# Interface substitutions in a minibinder against a Brevibacillus DUF7736 protein

The target was a DUF7736 domain-containing protein from Brevibacillus, and the sequence used may represent a single domain. Its binding site spanned several helices and loops, combining hydrophobic surface with charged and polar groups.

Target sequence: MKLFHISDILSVTTGKLLSTRRMDGVYDILNHMTGESLVTHQLPRAIKVCSPFLLSQHPELLVVDADNIDENNLEAWIDEQLKVYGEFLAVEPLAPGRYQSMDAIEEAKEMIDDCDTFPDRSMTYRISR

Starting binder sequence: MEEIYKKFFRIADSEEDPDLRETAKRKLEKAREFLKNVDDPEDVTLVLTLTLMIIRRFYKLIQ

Co-folded model of the target and the binder:
């Protein structure tokens, strides 16, 4: 169990970069929950796995979405969430076996084949070729 | 292999957003360390491409 800022938690539950620590906060919470040392391209799958677990630990966050959040209103919106839900919430790691550890190269190759994960994957594939 | 890394660092350095630019550079350095024993240039290129694409996607979603 470890405390994380509400903006770190909401980054995982919404899939948007809301963390006041930016990417570092996203890495920190996901590494804690998965027990891994994740590289950047592993983050989308880790978010997908961790998000429902995080919501099960803090179900009050189910109603929180960031559909209309951008750079202009992010800071104020985070302050609102902080007042409602608390600044720091406790986060437990996933149960053993809940996150499938993958070789990072193998995961990268599977990501090219999964169009649901990367809507613009064809642009990435063309660049790498 | 050094030429591949130089190319991706130039791409990262061309980003206009300073926070994105510095984040991309830091994550490319971490990717290089992760990839230090990887000999296939296509695998290296793939990981570096995904690294930048994912960072850009995160920053694009909050614009």

The 63-residue binder engaged the site mainly through helix 3, which ran from target I105 and K109, past T40 and H41, to L17 and E71. Helix 2 added contacts with target R22, M23, D24 and Y27, among others. All structures and effects on binding described here were computed, and are plausible estimates rather than measurements. Each candidate was made from the best design so far and compared with it.

## Helices 2 and 3 around target M23, Y27 and T40

Adding Y59Q to the binder was predicted to weaken binding. Binder Y59, on helix 3, had rested against target L17, whereas the glutamine could not be placed reliably. A flexible polar side chain was probably a poor replacement for a ring on this hydrophobic surface, and the starting design was retained.

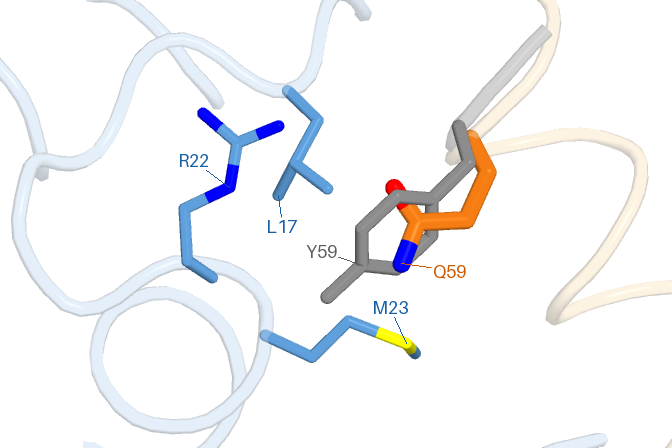
Binder substitution Y59Q, with the old side chain in gray, the new one in orange, and target L17, R22 and M23 in blue. The close-ups each come from a single predicted structure, whose polar contacts are dashed; a bond that most other predictions lack is treated as absent in the text.

Introducing K27R raised the predicted affinity. On helix 2, binder K27 had formed a salt bridge with target D24 and lain against target Y27. The arginine kept only the Y27 contact, and binder T49, I54 and I62 lost contacts with target I127, F118 and L17, respectively. A flat guanidinium group may suit a tyrosine ring, but the contacts alone did not explain the gain. K27R was carried forward.

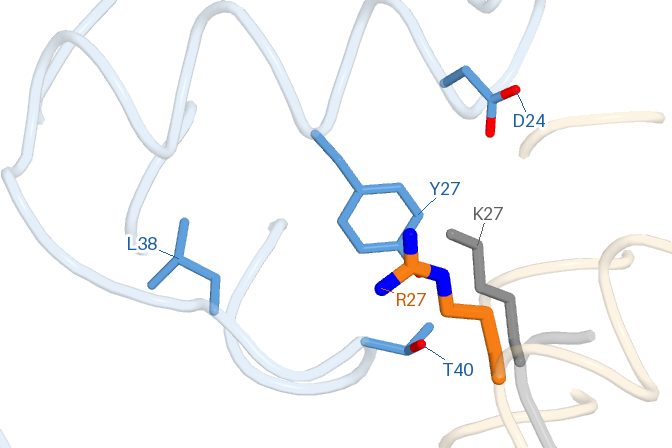
Binder substitution K27R beside target D24, Y27, L38 and T40.

Modelled binding dropped with D43I/F58W. Binder I43 still touched target I105 but could not form the aspartate's salt bridge with target K109. Binder W58 kept the phenylalanine's contacts with target L17, M23, L43 and I47 and also reached V26. Either the lost charge pair or the bulk of the indole could have been responsible, and neither substitution was kept.

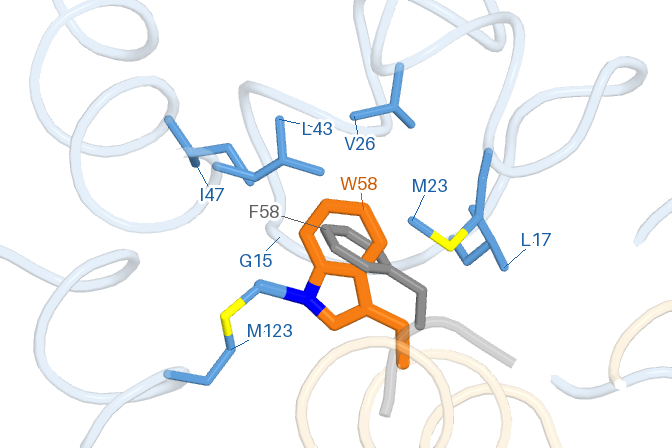
Binder substitution F58W among target L17, M23, V26, L43 and I47.

Adding D19G was expected to make little difference to binding. Binder D19, on helix 2, had formed a salt bridge with target R22, while the glycine had no lasting contact with the target. That charge pair may have contributed little, as is common where water competes for both partners. D19 was retained.

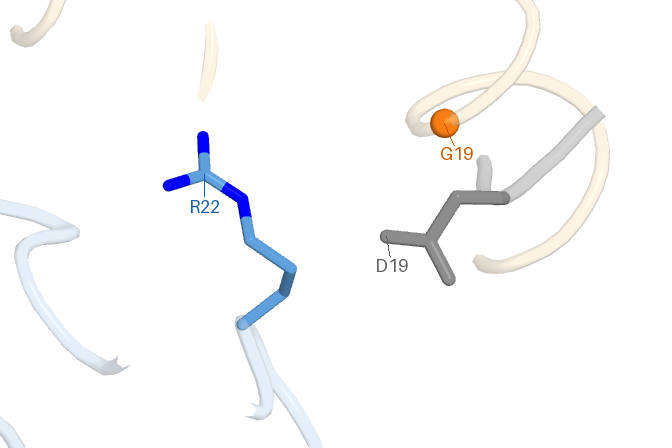
Binder substitution D19G near target R22.

Introducing R27L lowered the computed affinity. The leucine still lay against target Y27, but neighbouring contacts rearranged, with binder I55 moving from target T40 to M23 and binder Y59 losing target M23. Hydrophobic contact with the tyrosine apparently could not replace what arginine supplied, so R27 stayed.

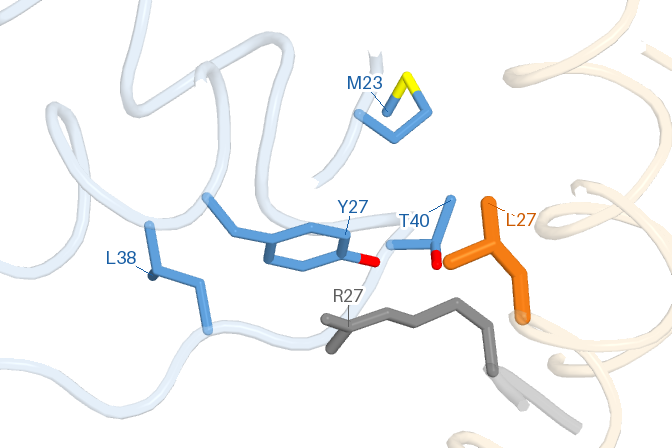
Binder substitution R27L with target M23, Y27, L38 and T40.

Predicted binding fell with R27M/T51S. Binder M27 touched target T40 in place of Y27, and binder S51, on helix 3, kept the threonine's contact with T40. The binder also shifted on the target, and its I54 lost contact with target H41. Losing the arginine–tyrosine pairing was a plausible cause, although its effect could not be separated from that of removing the threonine methyl group. The candidate was set aside.

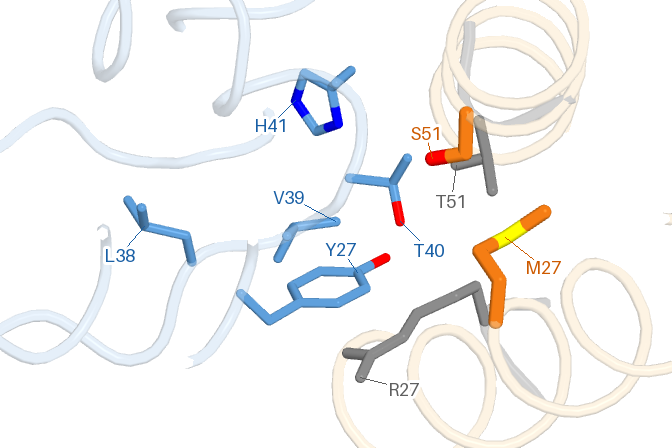
Binder substitutions R27M/T51S with target Y27, L38, V39, T40 and H41.

Adding T51Y/F58Y was predicted to make binding weaker. Binder Y51 extended beyond target T40 to V39 and H41, while binder Y58 met the same hydrophobic residues as the phenylalanine. The larger residue at position 51 may have crowded the interface, or the new hydroxyl at position 58 may have been costly to bury. The best design so far still carried K27R alone.

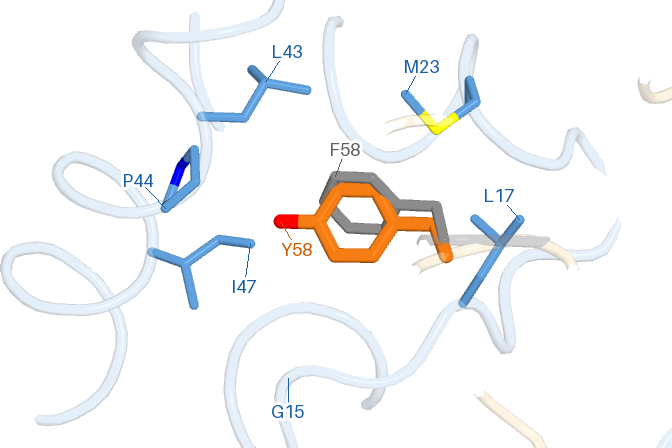
Binder substitution F58Y among target L17, M23, L43, P44 and I47.

## The end of helix 3 and the helix 1 flank

Introducing L61S greatly raised the predicted affinity. Binder L61 had only grazed target K16 and I69. The serine sat against target K16, hydrogen-bonded to it through its own backbone, and formed a hydrogen bond to the backbone of target L17. Binder F58 also gained contact with target V26. A small polar residue probably let the helix end settle against this target loop and satisfy its polar groups. L61S was carried forward with K27R.

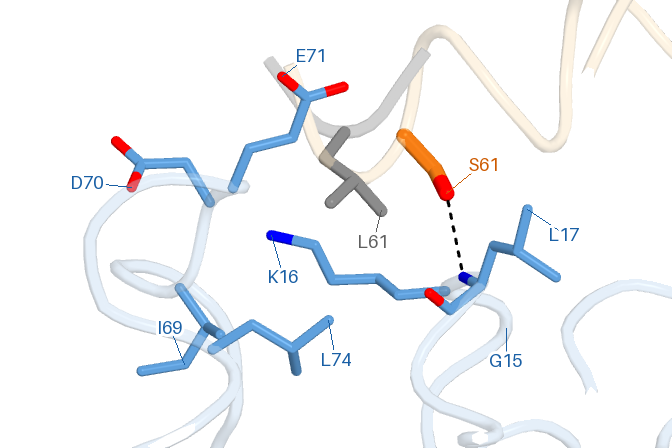
Binder substitution L61S with target G15, K16, L17 and I69.

Computed binding stayed about level with F8Y. Neither ring at this helix 1 position held a persistent target contact in this comparison, so the added hydroxyl had no evident partner. F8 was retained.

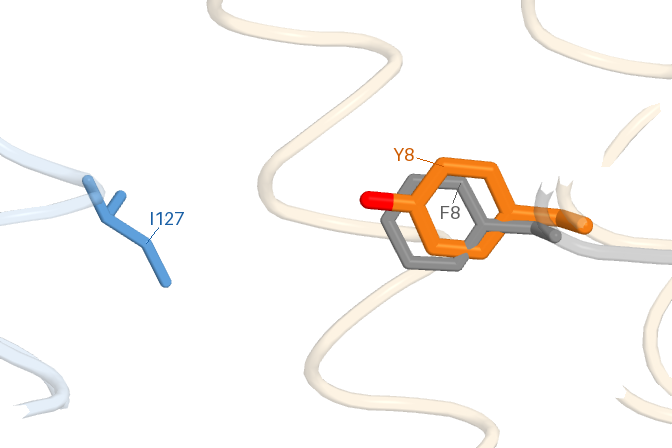
Binder substitution F8Y near target I127.

Adding Y59L was expected to make binding much weaker. The leucine touched target L17 and M23, as the tyrosine had, but the adjacent binder F58 lost target L17 and V26. Together with Y59Q, this suggested that position 59 needed more than a chain of moderate size, polar or hydrophobic, perhaps because the ring helped to seat F58. Y59 was kept.

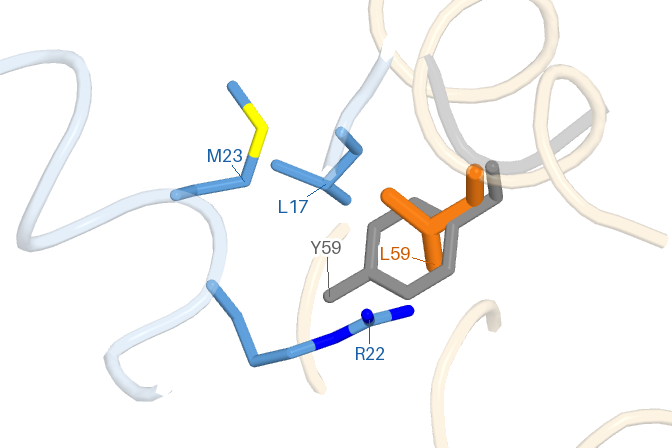
Binder substitution Y59L beside target L17, R22 and M23.

## The hydrophobic face of helix 3

Introducing D43I/I55L raised the modelled affinity. Binder I43 lay against target K109, giving up the aspartate's salt bridge to it and its contact with target I105. Binder L55 kept target T40 and also reached M23. Elsewhere, binder L35 replaced F34 against target I105, and binder R57 gained a hydrogen bond to the backbone of target D116. Leucine may have fitted better between T40 and M23, but neither substitution was tested alone, and D43I had also appeared in a less favorable pair. Both were carried forward.

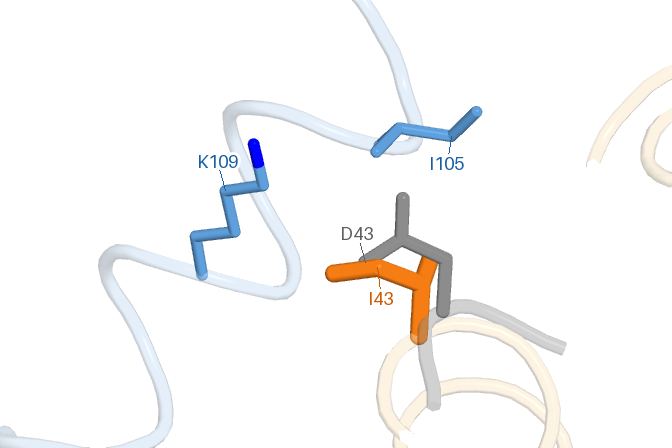
Binder substitution D43I beside target I105 and K109.

Predicted binding dropped sharply with T51V/L55P. Both new residues touched target T40, but the proline lost the leucine's contact with target M23. Binder V47, R57 and F58 also lost their links to target H41, D116 and V26, respectively. Proline lacks the amide hydrogen needed within a helix, so distortion of helix 3 was a likely explanation, although loss of the threonine hydroxyl could have contributed. The pair was discarded.

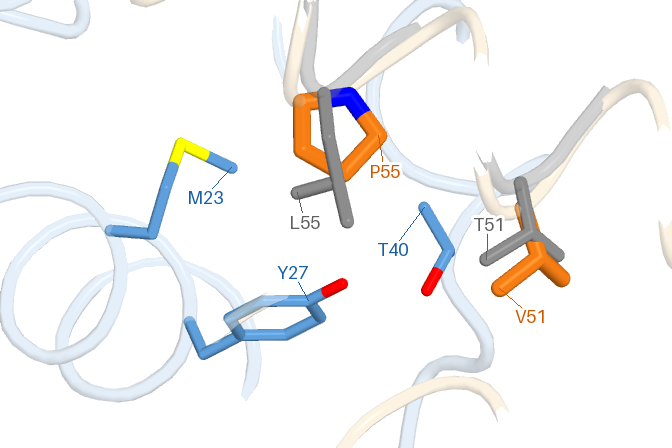
Binder substitutions T51V/L55P with target M23, Y27 and T40.

Adding V47I was predicted to leave binding essentially unchanged. The isoleucine kept the valine's contact with target H41 and extended to target I105 and A108, while binder L35 lost I105. The extra carbon may simply have redistributed the packing, and V47 was retained.

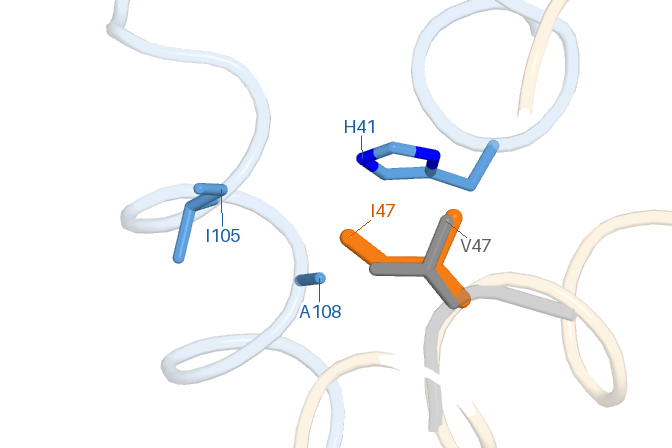
Binder substitution V47I among target H41, I105 and A108.

## The binder C terminus and contacts along helices 2 and 3

Introducing I62N/Q63N lowered the expected affinity. Binder I62 had nestled against target I69, D70 and L74. N62 kept the backbone hydrogen bond with target E71 but exchanged those contacts for target L17, including a hydrogen bond to its backbone. Binder residue 63 only brushed target D70 in either form. The new polar contact probably did not repay the lost hydrophobic packing, and the pair was not kept.

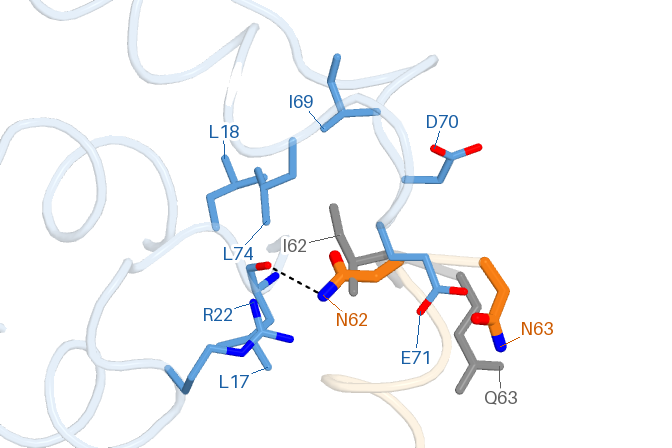
Binder substitutions I62N/Q63N with target L17, I69, D70, E71 and L74.

Modelled binding fell steeply with R27V/I62M. Binder R27 had both lain against and hydrogen-bonded to target Y27, whereas the valine scarcely reached target Y27 or T40. Binder M62 kept the isoleucine's contacts and added target K16, L17 and L18. Binder D17 came close to the like-charged target E71, and binder V47, L55 and R57 lost contacts. Removal of the arginine was a plausible cause, consistent with R27L, but the methionine could not be excluded. Neither substitution was retained.

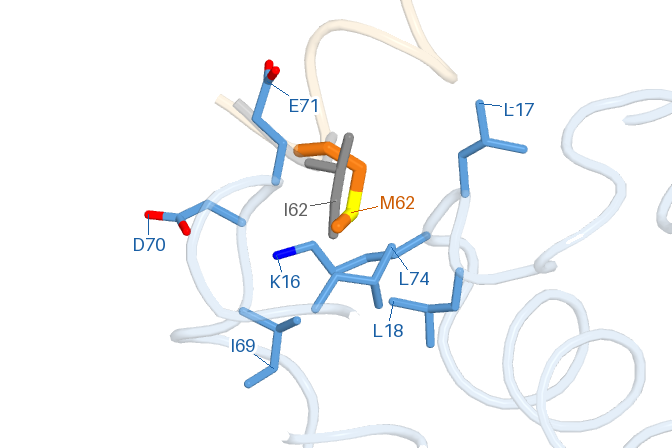
Binder substitution I62M with target K16, L17, L18, I69, D70, E71 and L74.

Adding T49Y/I54M was computed to weaken binding. Binder position 49 exchanged target I127 for T124, and binder M54 kept target H41 and P44 but lost T40. The links from binder R57 to target D116 and from binder F58 to target V26 also disappeared. The bulkier tyrosine or the more flexible methionine may have disturbed the seating of helix 3, and the candidate was set aside.

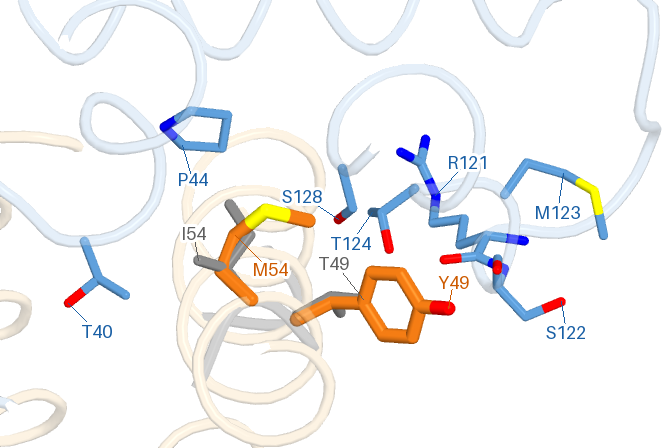
Binder substitutions T49Y/I54M with target T40, P44, T124 and S128.

Introducing D19P/Y59L lowered the predicted affinity. Binder P19 lost the salt bridge with target R22, binder L59 kept target L17 but lost M23, and binder F58 again lost target V26. Because D19G had been tolerated and Y59L alone had not, the leucine was the likelier cause, though proline could have had its own effect on helix 2. The pair was not carried forward.

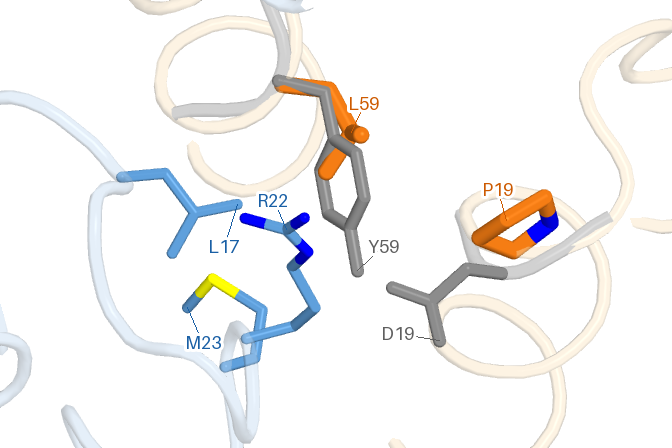
Binder substitutions D19P/Y59L with target L17, R22 and M23.

## The complete interface

The best design overall carried K27R/D43I/I55L/L61S and was predicted to bind far better than the starting design, with a confidently modelled interface.

Final binder sequence: MEEIYKKFFRIADSEEDPDLRETAKRRLEKAREFLKNVDDPEIVTLVLTLTLMILRRFYKSIQ

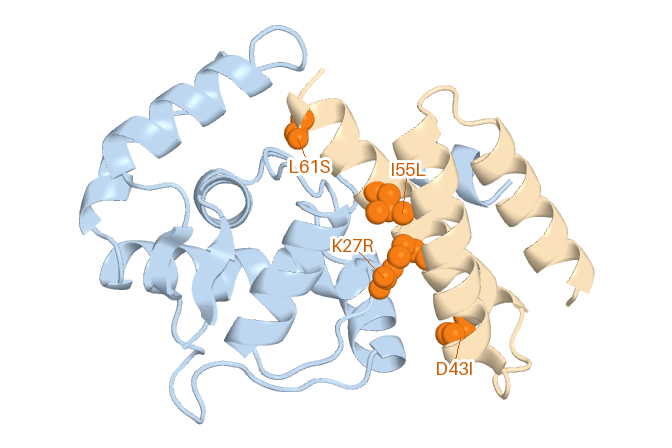
The final complex, with the target in pale blue, the binder in pale orange and the side chains that differ from the start as orange spheres.

The predictions favored a largely hydrophobic face on helix 3. Binder L46, V47, L50, M53 and I54 covered the target surface around H41, A108 and F118, while T51 and L55 met target T40. Binder I43 and L55 were favored as a pair. Binder F58 occupied the patch formed by target L17, M23, V26, L43 and I47, with tyrosine preferred beside it at position 59. The clearest single gains came from arginine at binder position 27, against target Y27, and from the small, hydrogen-bonding serine at position 61, against target K16 and L17. Binder I62 joined hydrophobic packing to a backbone hydrogen bond with target E71.

The predictions disfavored glutamine or leucine at binder position 59 and leucine at position 27. On the less direct evidence of paired substitutions, they also argued against methionine or valine at 27, proline within helix 3, larger aromatic residues at 49, 51 and 58, methionine at 54, and asparagine or methionine at 62. Binder positions 8, 19 and 47 each tolerated the single substitution tested. Reaching more target residues did not by itself improve predicted binding.